Researcher: The target is a helix-turn-helix transcriptional regulator from Lactococcus: MHKNRLKEIRLEKGLTQKQLAQSLEVSPQMVLSWEKGLRNPKESTLEKIANALDVPVDYLTGKIYQIDLTVYEPSEDDIRAVKELIDNYFKKRKK

The starting binder is a nanobody: EVQLVESGGGLVQPGGSLRLSCAASGRTFSAYVMGWFRQAPGKGRELVASINRKGKVTYYPDSVEGRFTISRDNAKRMVYLQMNSLRAEDTAVYYCAAGKIISEDTPPDYWGQGTQVTVSS

Backbone model:
Amino acid sequence: MHKNRLKEIRLEKGLTQKQLAQSLEVSPQMVLSWEKGLRNPKESTLEKIANALDVPVDYLTGKIYQIDLTVYEPSEDDIRAVKELIDNYFKKRKK
Amino acid sequence: EVQLVESGGGLVQPGGSLRLSCAASGRTFSAYVMGWFRQAPGKGRELVASINRKGKVTYYPDSVEGRFTISRDNAKRMVYLQMNSLRAEDTAVYYCAAGKIISEDTPPDYWGQGTQVTVSS
């Protein structure tokens, strides 16, 4: 069972629990219960959550990881430089 | 640094409508969640609308839901608040705000100077 990363992604997108809840037409308590792992949303609800957060469902469920650079308004050169930094970090880190 | 300038306030009769505008300048507008707050005489500032960075997710408290609509145009660096079915209790100074998050509990990073809205018969 893949972990639900809902809280991290919600905060990354700049939303409170109330704001996300209103968008999904659920109670804020329902969003809290999902984030605490007290309830697990079904697949159709995960799709609605992912759409509201503008992320793939696989990112929400932890199957993939993404870094969204759009807020930095990057050039193609910026993107290339960031990819190189990422590659260099993982080549040099200790496991 | 972001500078925010509101406009469009004024005097309106109950049941009327107003559209507030907020022009943003400075660094990357699209990196901010935007919102409108209001402050009635003798009261604290309260959140009346917020809109996420892409303009897809909006929020309204119960007091204005169904009457107020927030929108944004990132290309023009504008935020709008359409206020319909105005009531005397909507009388306040309205402030545009920007931040990484907009909430009732955390101050936004930037405020405008405010525009007065007065609803009176």
């Amino acid at each position: 069972m893949h972990k639900n990363r809902l809280k991290e992604i919600r905060l990354e997108k700049g939303l409170t629990q109330k704001q996300l809840a209103q968008s999904l037409e659920v109670s804020p308590q329902m969003v809290l219960s999902w984030e605490k792992g007290l309830r697990n949303p079904k697949e159709s609800t995960l799709e609605k959550i992912a759409n509201a957060l503008d992320v793939p469902v696989d990112y929400l469920t932890g199957k993939i990881y993404q870094i969204d650079l759009t807020v930095y308004e990057p050039s193609e050169d910026d993107i290339r430089a960031v990819k190189e930094l990422i590659d260099n970090y993982f080549k040099k880190r200790k496991k | 640094e972001v500078q925010l300038v509101e406009s469009g306030g004024g005097l309106v009769q109950p049941g009327g409508s107003l559209r507030l505008s907020c022009a943003a300048s400075g660094r990357t507008f699209s990196a901010y969640v935007m919102g409108w707050f209001r402050q009635a005489p003798g009261k604290g500032r309260e959140l009346v609308a917020s809109i996420n960075r892409k303009g897809k997710v909006t929020y309204y408290p119960d007091s204005v839901e169904g009457r107020f609509t927030i929108s944004r145009d990132n290309a023009k660096r504008m935020v709008y608040l359409q206020m319909n079915s105005l009531r005397a209790e909507d009388t306040a100074v309205y402030y545009c705000a920007a931040g990484k998050i907009i909430s009732e509990d955390t101050p936004p990073d930037y405020w405008g100077q405010g525009t007065q809205v007065t609803v009176s018969s």

Where do they meet?

Modeller: Mainly along target residues Glu12 to Ser23, with further patches around Asn51 to Asp54 and Thr70 to Glu73. Numbering is sequential along each chain, with no antibody scheme. All structures and binding outcomes here are computed, not measured.

Researcher: In CDR2, Thr58 grazes target Gln22, while Tyr59 hydrogen-bonds to target Lys18 and lies against Lys18, Gln19 and Gln22. Should I prioritize T58I+Y59I?

Modeller: No, predicted binding falls. The mutant has no reliable pose, perhaps because isoleucine lacks tyrosine's broad ring and hydroxyl.

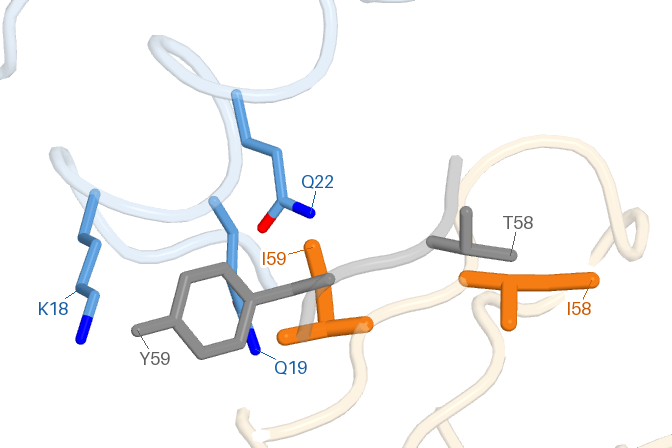
T58I+Y59I near target Lys18, Gln19 and Gln22, with old side chains gray, new ones orange and target residues blue. These views use one predicted model apiece and draw its polar contacts as dashes; the description keeps to bonds found in a majority of the models.

Researcher: Val33 in CDR1 rests on target Gly14, and Ser103 in CDR3 brushes target Thr16. Is V33T+S103H favourable?

Modeller: It is predicted to be unfavourable. Its placement is uncertain, but threonine may bring a hydroxyl into a nonpolar contact, or histidine may crowd the interface.

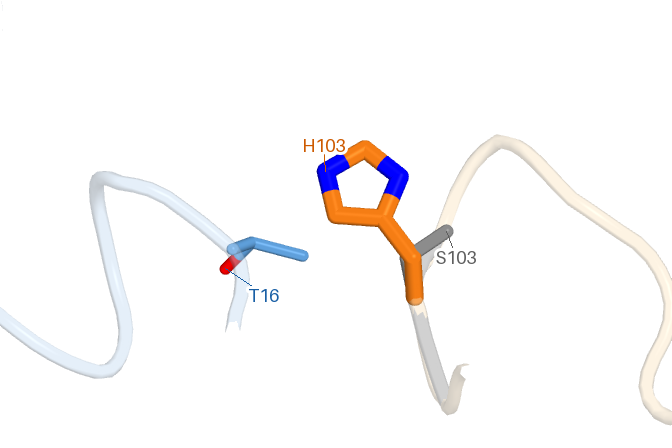
S103H beside target Thr16, overlaid on the earlier design's pose.

Researcher: Binder Thr28, in CDR1, skims target Val71 and Glu73, and Val57, in CDR2, meets target Leu15. Is T28D+V57W stronger, weaker or unchanged?

Modeller: Weaker in the prediction, with no dependable pose. Tryptophan may be too bulky, and aspartate could repel target Glu73.

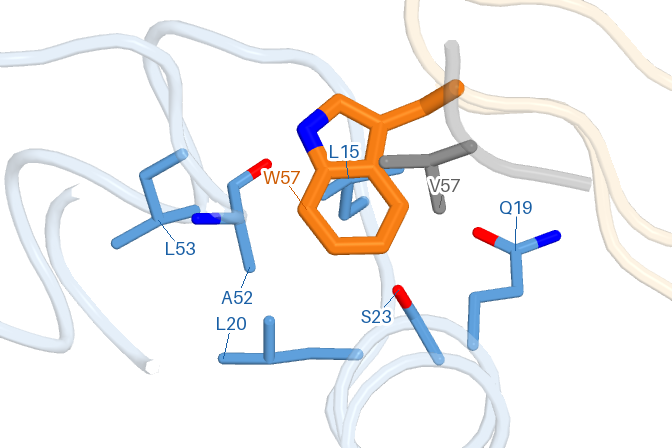
V57W among target residues including Leu15, Ser23 and Ala52.

Researcher: Binder Thr58 grazes target Gln22, and Ile101, in CDR3, covers target Gly14 and Thr16. Would dropping T58K+I101F mean missing a better binder?

Modeller: No, binding is expected to decline. The contacts are unresolved, though a rigid ring may fit poorly against the target's backbone.

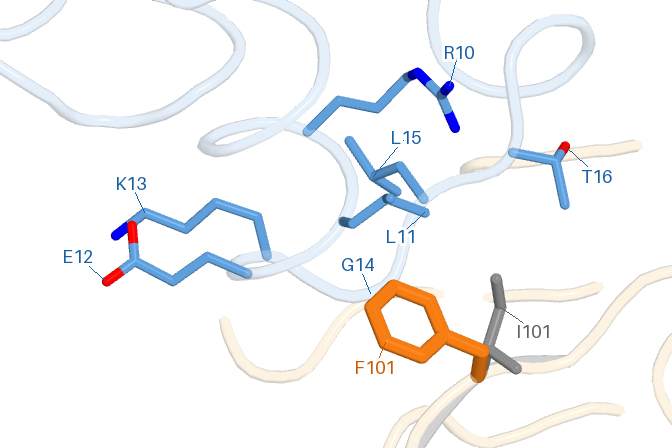
I101F overlaid on the earlier design's pose, beside target Arg10 through Thr16.

Researcher: In CDR1, Thr28 skims target Val71 and Glu73, and Ser30 hydrogen-bonds to that glutamate. Will T28Y+S30R engage the target more strongly?

Modeller: Yes, according to the prediction, and it becomes the current lead. Tyr28 lies against target Tyr72, while Arg30 loses the hydrogen bond and only brushes target Thr70, Val71 and Glu73. Aromatic packing plausibly helps, although both replacements arrive together.

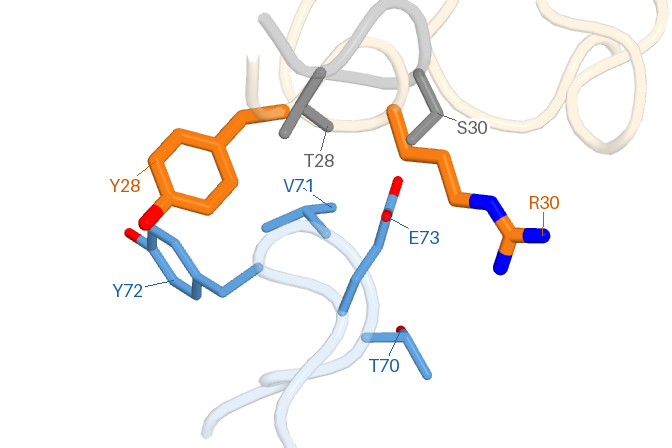
T28Y+S30R beside target Thr70, Val71, Tyr72 and Glu73.

Researcher: In the current lead, CDR2's Lys54 forms salt bridges with target Asp54 and Asp68, and Thr58 still grazes target Gln22. Does binding go down with K54S+T58E?

Modeller: Yes, predicted binding drops sharply. No convincing pose emerges, so I cannot separate losing the salt bridges from adding an acid at binder position 58.

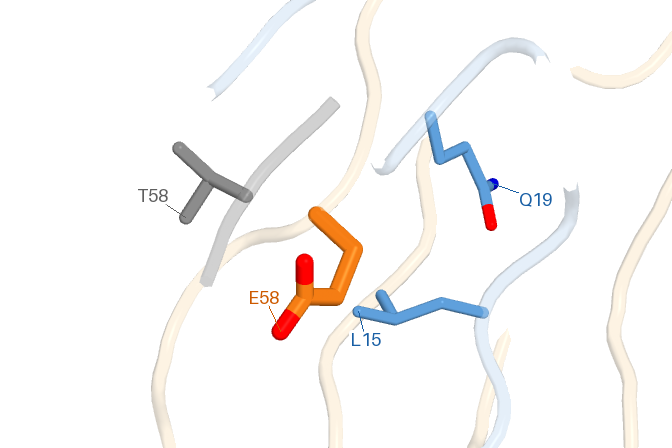
T58E with target Leu15 and Gln19.

Researcher: Arg53 in CDR2 hydrogen-bonds to the backbone of target Glu12 and Lys13, and binder Tyr59 spans target Lys18, Gln19 and Gln22. Does R53E+Y59E deserve priority?

Modeller: No, computed binding falls steeply, leaving no trustworthy pose. Glutamate can replace neither arginine's hydrogen-bond donors nor tyrosine's ring, so both contacts probably suffer.

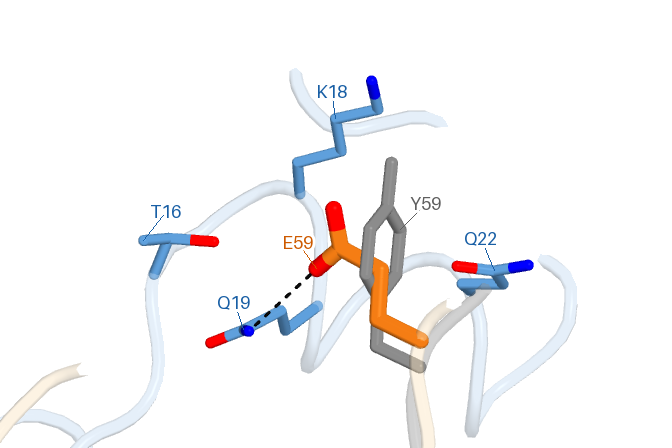
Y59E near target Thr16, Lys18, Gln19 and Gln22.

Researcher: Is Y59W+S103D a favourable change? It replaces that same tyrosine and binder Ser103, which lightly touches target Thr16 and Gln19.

Modeller: No, it is predicted to be very unfavourable, and its placement is unclear. Tryptophan is aromatic but larger and lacks the hydroxyl, which may matter, as may the aspartate's charge.

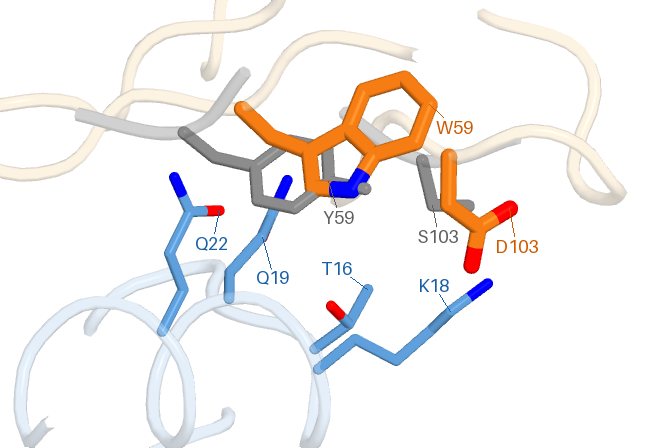
Y59W+S103D with target Thr16, Lys18, Gln19 and Gln22.

Researcher: T58H+Y59N alters the binder's light touch on target Gln22 and its ring across Lys18, Gln19 and Gln22. Stronger, weaker or no change?

Modeller: Far weaker, as modelled, with no settled pose. Asparagine can hydrogen-bond but is probably too short to stand in for tyrosine, and histidine may add to the cost.

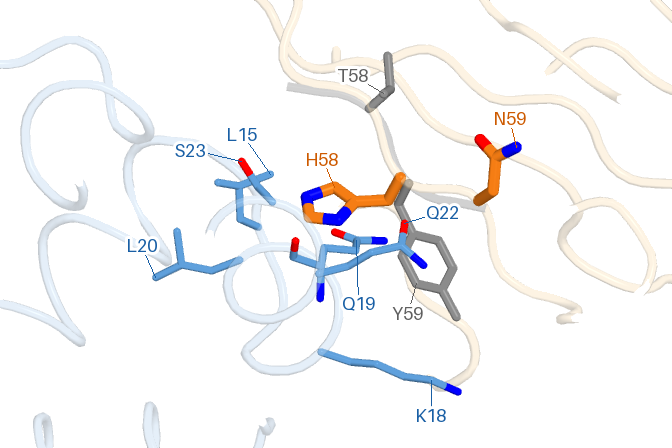
T58H+Y59N overlaid on the earlier design's pose, near target Lys18, Gln19 and Gln22.

Researcher: In CDR1, Arg30 brushes target Thr70, Val71 and Glu73, and Ala31 rests on that valine. Would skipping R30S+A31G cost me a better binder?

Modeller: No, predicted binding is about the same, so the current lead stays. Ser30 regains hydrogen bonding and packs against target Glu73, while Gly31 scarcely reaches target Val71. These effects may cancel. The result also hints that Tyr28 matters more than Arg30.

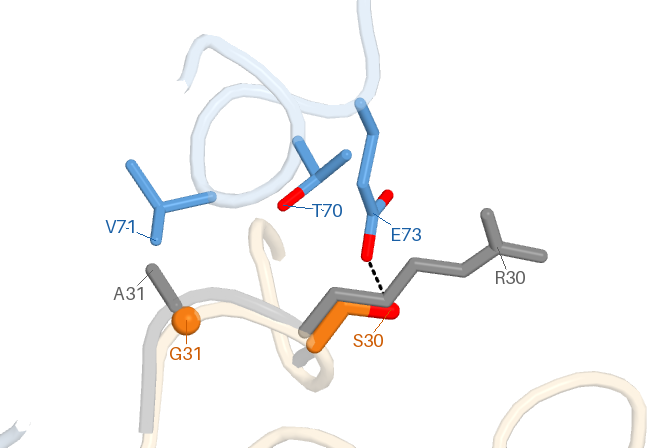
R30S+A31G beside target Thr70, Val71 and Glu73.

Researcher: Binder Arg53 holds the backbone of target Glu12 and Lys13, and binder Ile101 covers target Gly14 and Thr16. Will R53S+I101F bind more tightly?

Modeller: No, less tightly in the prediction, without a clear pose. Serine probably cannot reach that backbone. Phenylalanine again appears in a losing pair, though never alone.

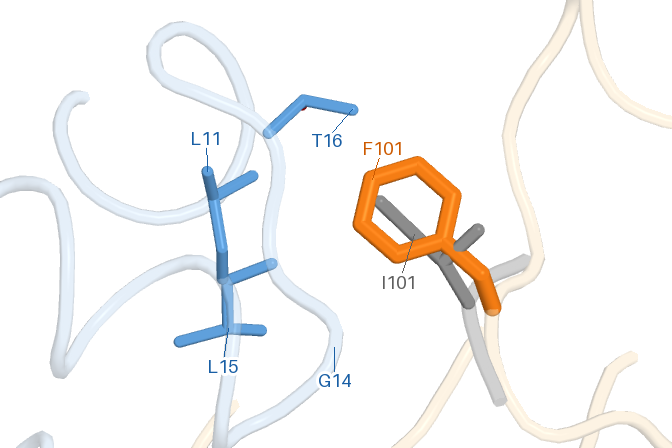
I101F near target Leu11, Gly14, Leu15 and Thr16.

Researcher: Binder Lys54 pairs with target Asp54 and Asp68, and the backbone of CDR3's Ile102 hydrogen-bonds to target Gln19. Does K54S+I102V reduce binding?

Modeller: No, predicted binding goes up, making this the current lead. Ser54 hydrogen-bonds to target Asp54, and Val102 keeps the backbone bond. Binder Lys56 shifts its packing from target Asn51 to Asp54, while binder Arg53 and Val57 gain contact with target Lys13 and Ser23 respectively. A smaller residue may let CDR2 settle closer, which casts suspicion on T58E in the earlier K54S mutant.

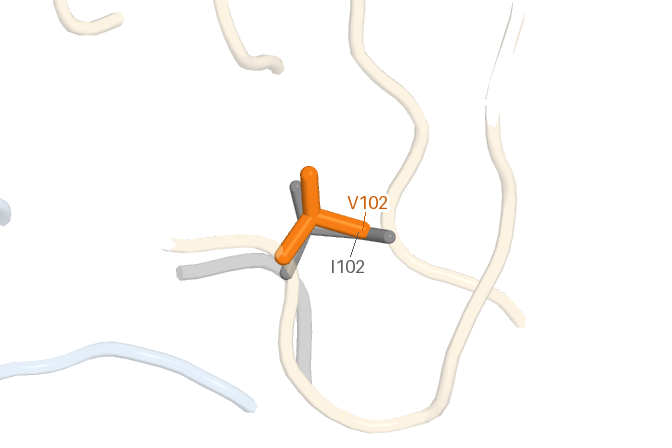
I102V, with no target residue close enough to draw.

Researcher: Binder Tyr59 still spans target Lys18, Gln19 and Gln22, and Val102 bonds to target Gln19 through its backbone. Should Y59E+V102L be a priority?

Modeller: No, expected binding falls heavily. There is no credible pose to inspect, but every mutant lacking Tyr59 fares badly, so its loss is the likelier cause.

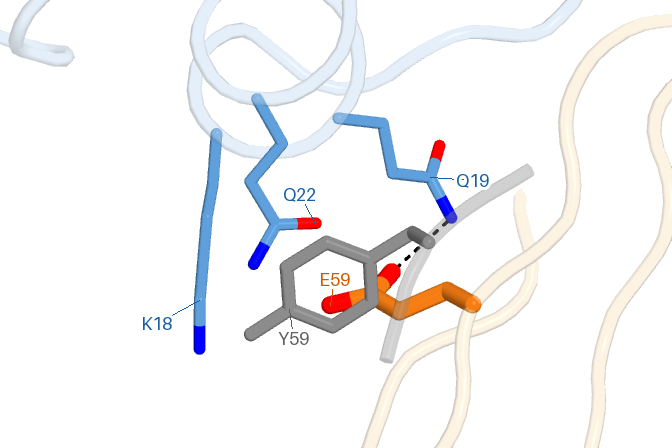
Y59E beside target Lys18, Gln19 and Gln22.

Researcher: Lys56 in CDR2 hydrogen-bonds to target Asn51 and forms a salt bridge with Asp54, while binder Ile101 rests on target Gly14. Is K56Q+I101E favourable?

Modeller: No, the prediction is strongly unfavourable, and the pose is uncertain. Glutamine cannot keep the salt bridge, and glutamate may be poorly tolerated near the target's backbone carbonyls.

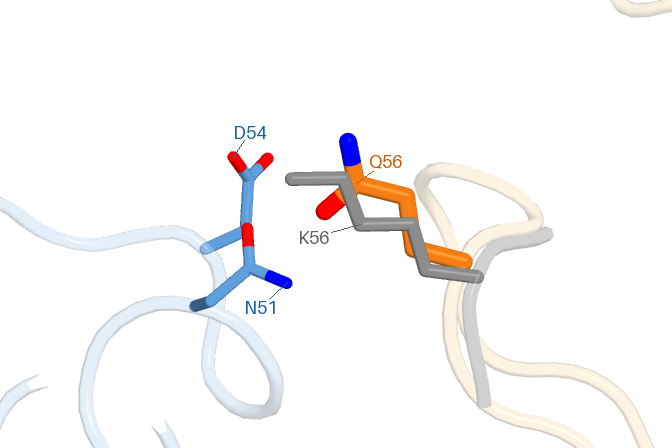
K56Q with target Asn51 and Asp54.

Researcher: Asn52 in CDR2 just reaches target Leu15 and Ala52, and binder Ile101 rests on target Gly14. Which bin takes N52S+I101R: stronger, weaker or unchanged?

Modeller: Far stronger, as predicted, and it becomes the current lead. Ser52 grazes target Leu15, and Arg101 still lies on target Gly14. Binder Ser54 now packs against target Asp54, while binder Arg53 loses its packing with target Lys13. These modest shifts do not explain so large a gain, and neither replacement can take sole credit.

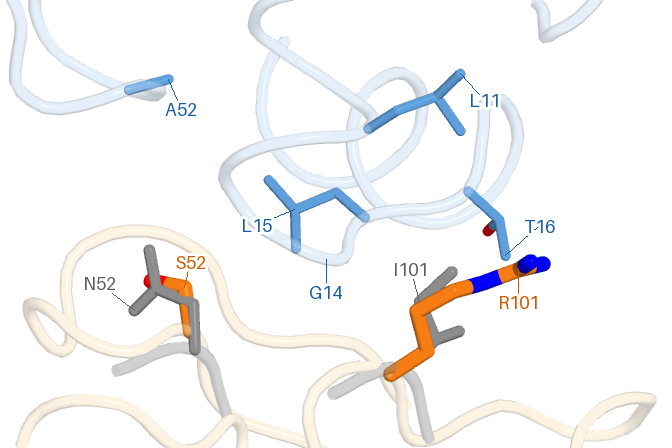
N52S+I101R near target Gly14, Leu15, Thr16 and Ala52.

Researcher: Binder Ser54 sits against target Asp54, and its neighbour Gly55 makes no lasting contact. Would leaving out S54K+G55A mean missing a better binder?

Modeller: No, modelled binding declines. Lys54 restores salt bridges to target Asp54 and Asp68, and binder Arg53 and Lys56 gain packing with target Lys13 and Ala52, so the contacts do not explain the loss. Ala55, still without steady contact, might strain a turn suited to glycine.

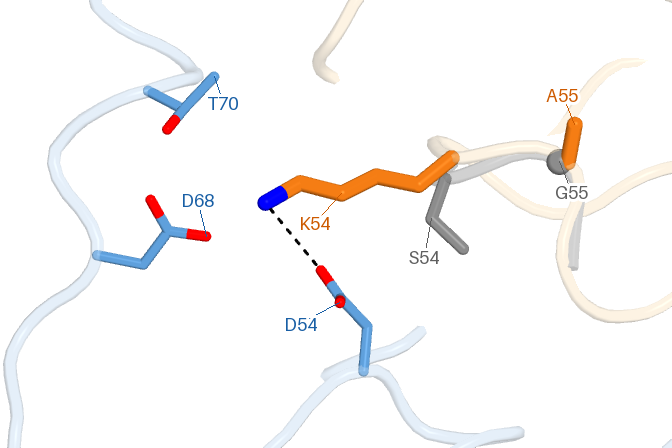
S54K+G55A with target Asp54, Asp68 and Thr70.

Researcher: Which design is best overall?

Modeller: The one carrying T28Y+S30R+N52S+K54S+I101R+I102V, predicted to bind far better than the start, with moderate confidence in its interface: EVQLVESGGGLVQPGGSLRLSCAASGRYFRAYVMGWFRQAPGKGRELVASISRSGKVTYYPDSVEGRFTISRDNAKRMVYLQMNSLRAEDTAVYYCAAGKRVSEDTPPDYWGQGTQVTVSS

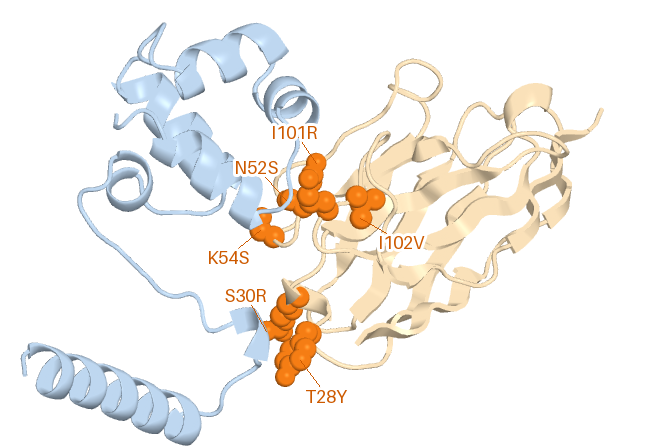
The final complex, with the target pale blue, the binder pale orange and side chains that differ from the start as orange spheres.

Researcher: What does this target want from a binder?

Modeller: The predictions favour keeping binder Tyr59 across target Lys18, Gln19 and Gln22. Around it, binder Glu104 pairs with target Lys18, Ser50 and the Val102 backbone bond to target Gln19, and the Tyr60 backbone bonds to target Gln22. Compact, nonpolar binder Val33 and Val57 suit target Gly14 and Leu15. The binder's long, basic Arg53 and Lys56 reach the target's Glu12 backbone and its Asn51 and Asp54 patch.

They also favour designs with aromatic Tyr28 against target Val71 and Tyr72, small serines at binder positions 52 and 54, and arginine at 101. They discourage replacing binder Tyr59, Thr58, Arg53 or Lys56, putting tryptophan at 57, or putting phenylalanine or glutamate at 101. Because the replacements come in pairs, each individual preference remains an inference.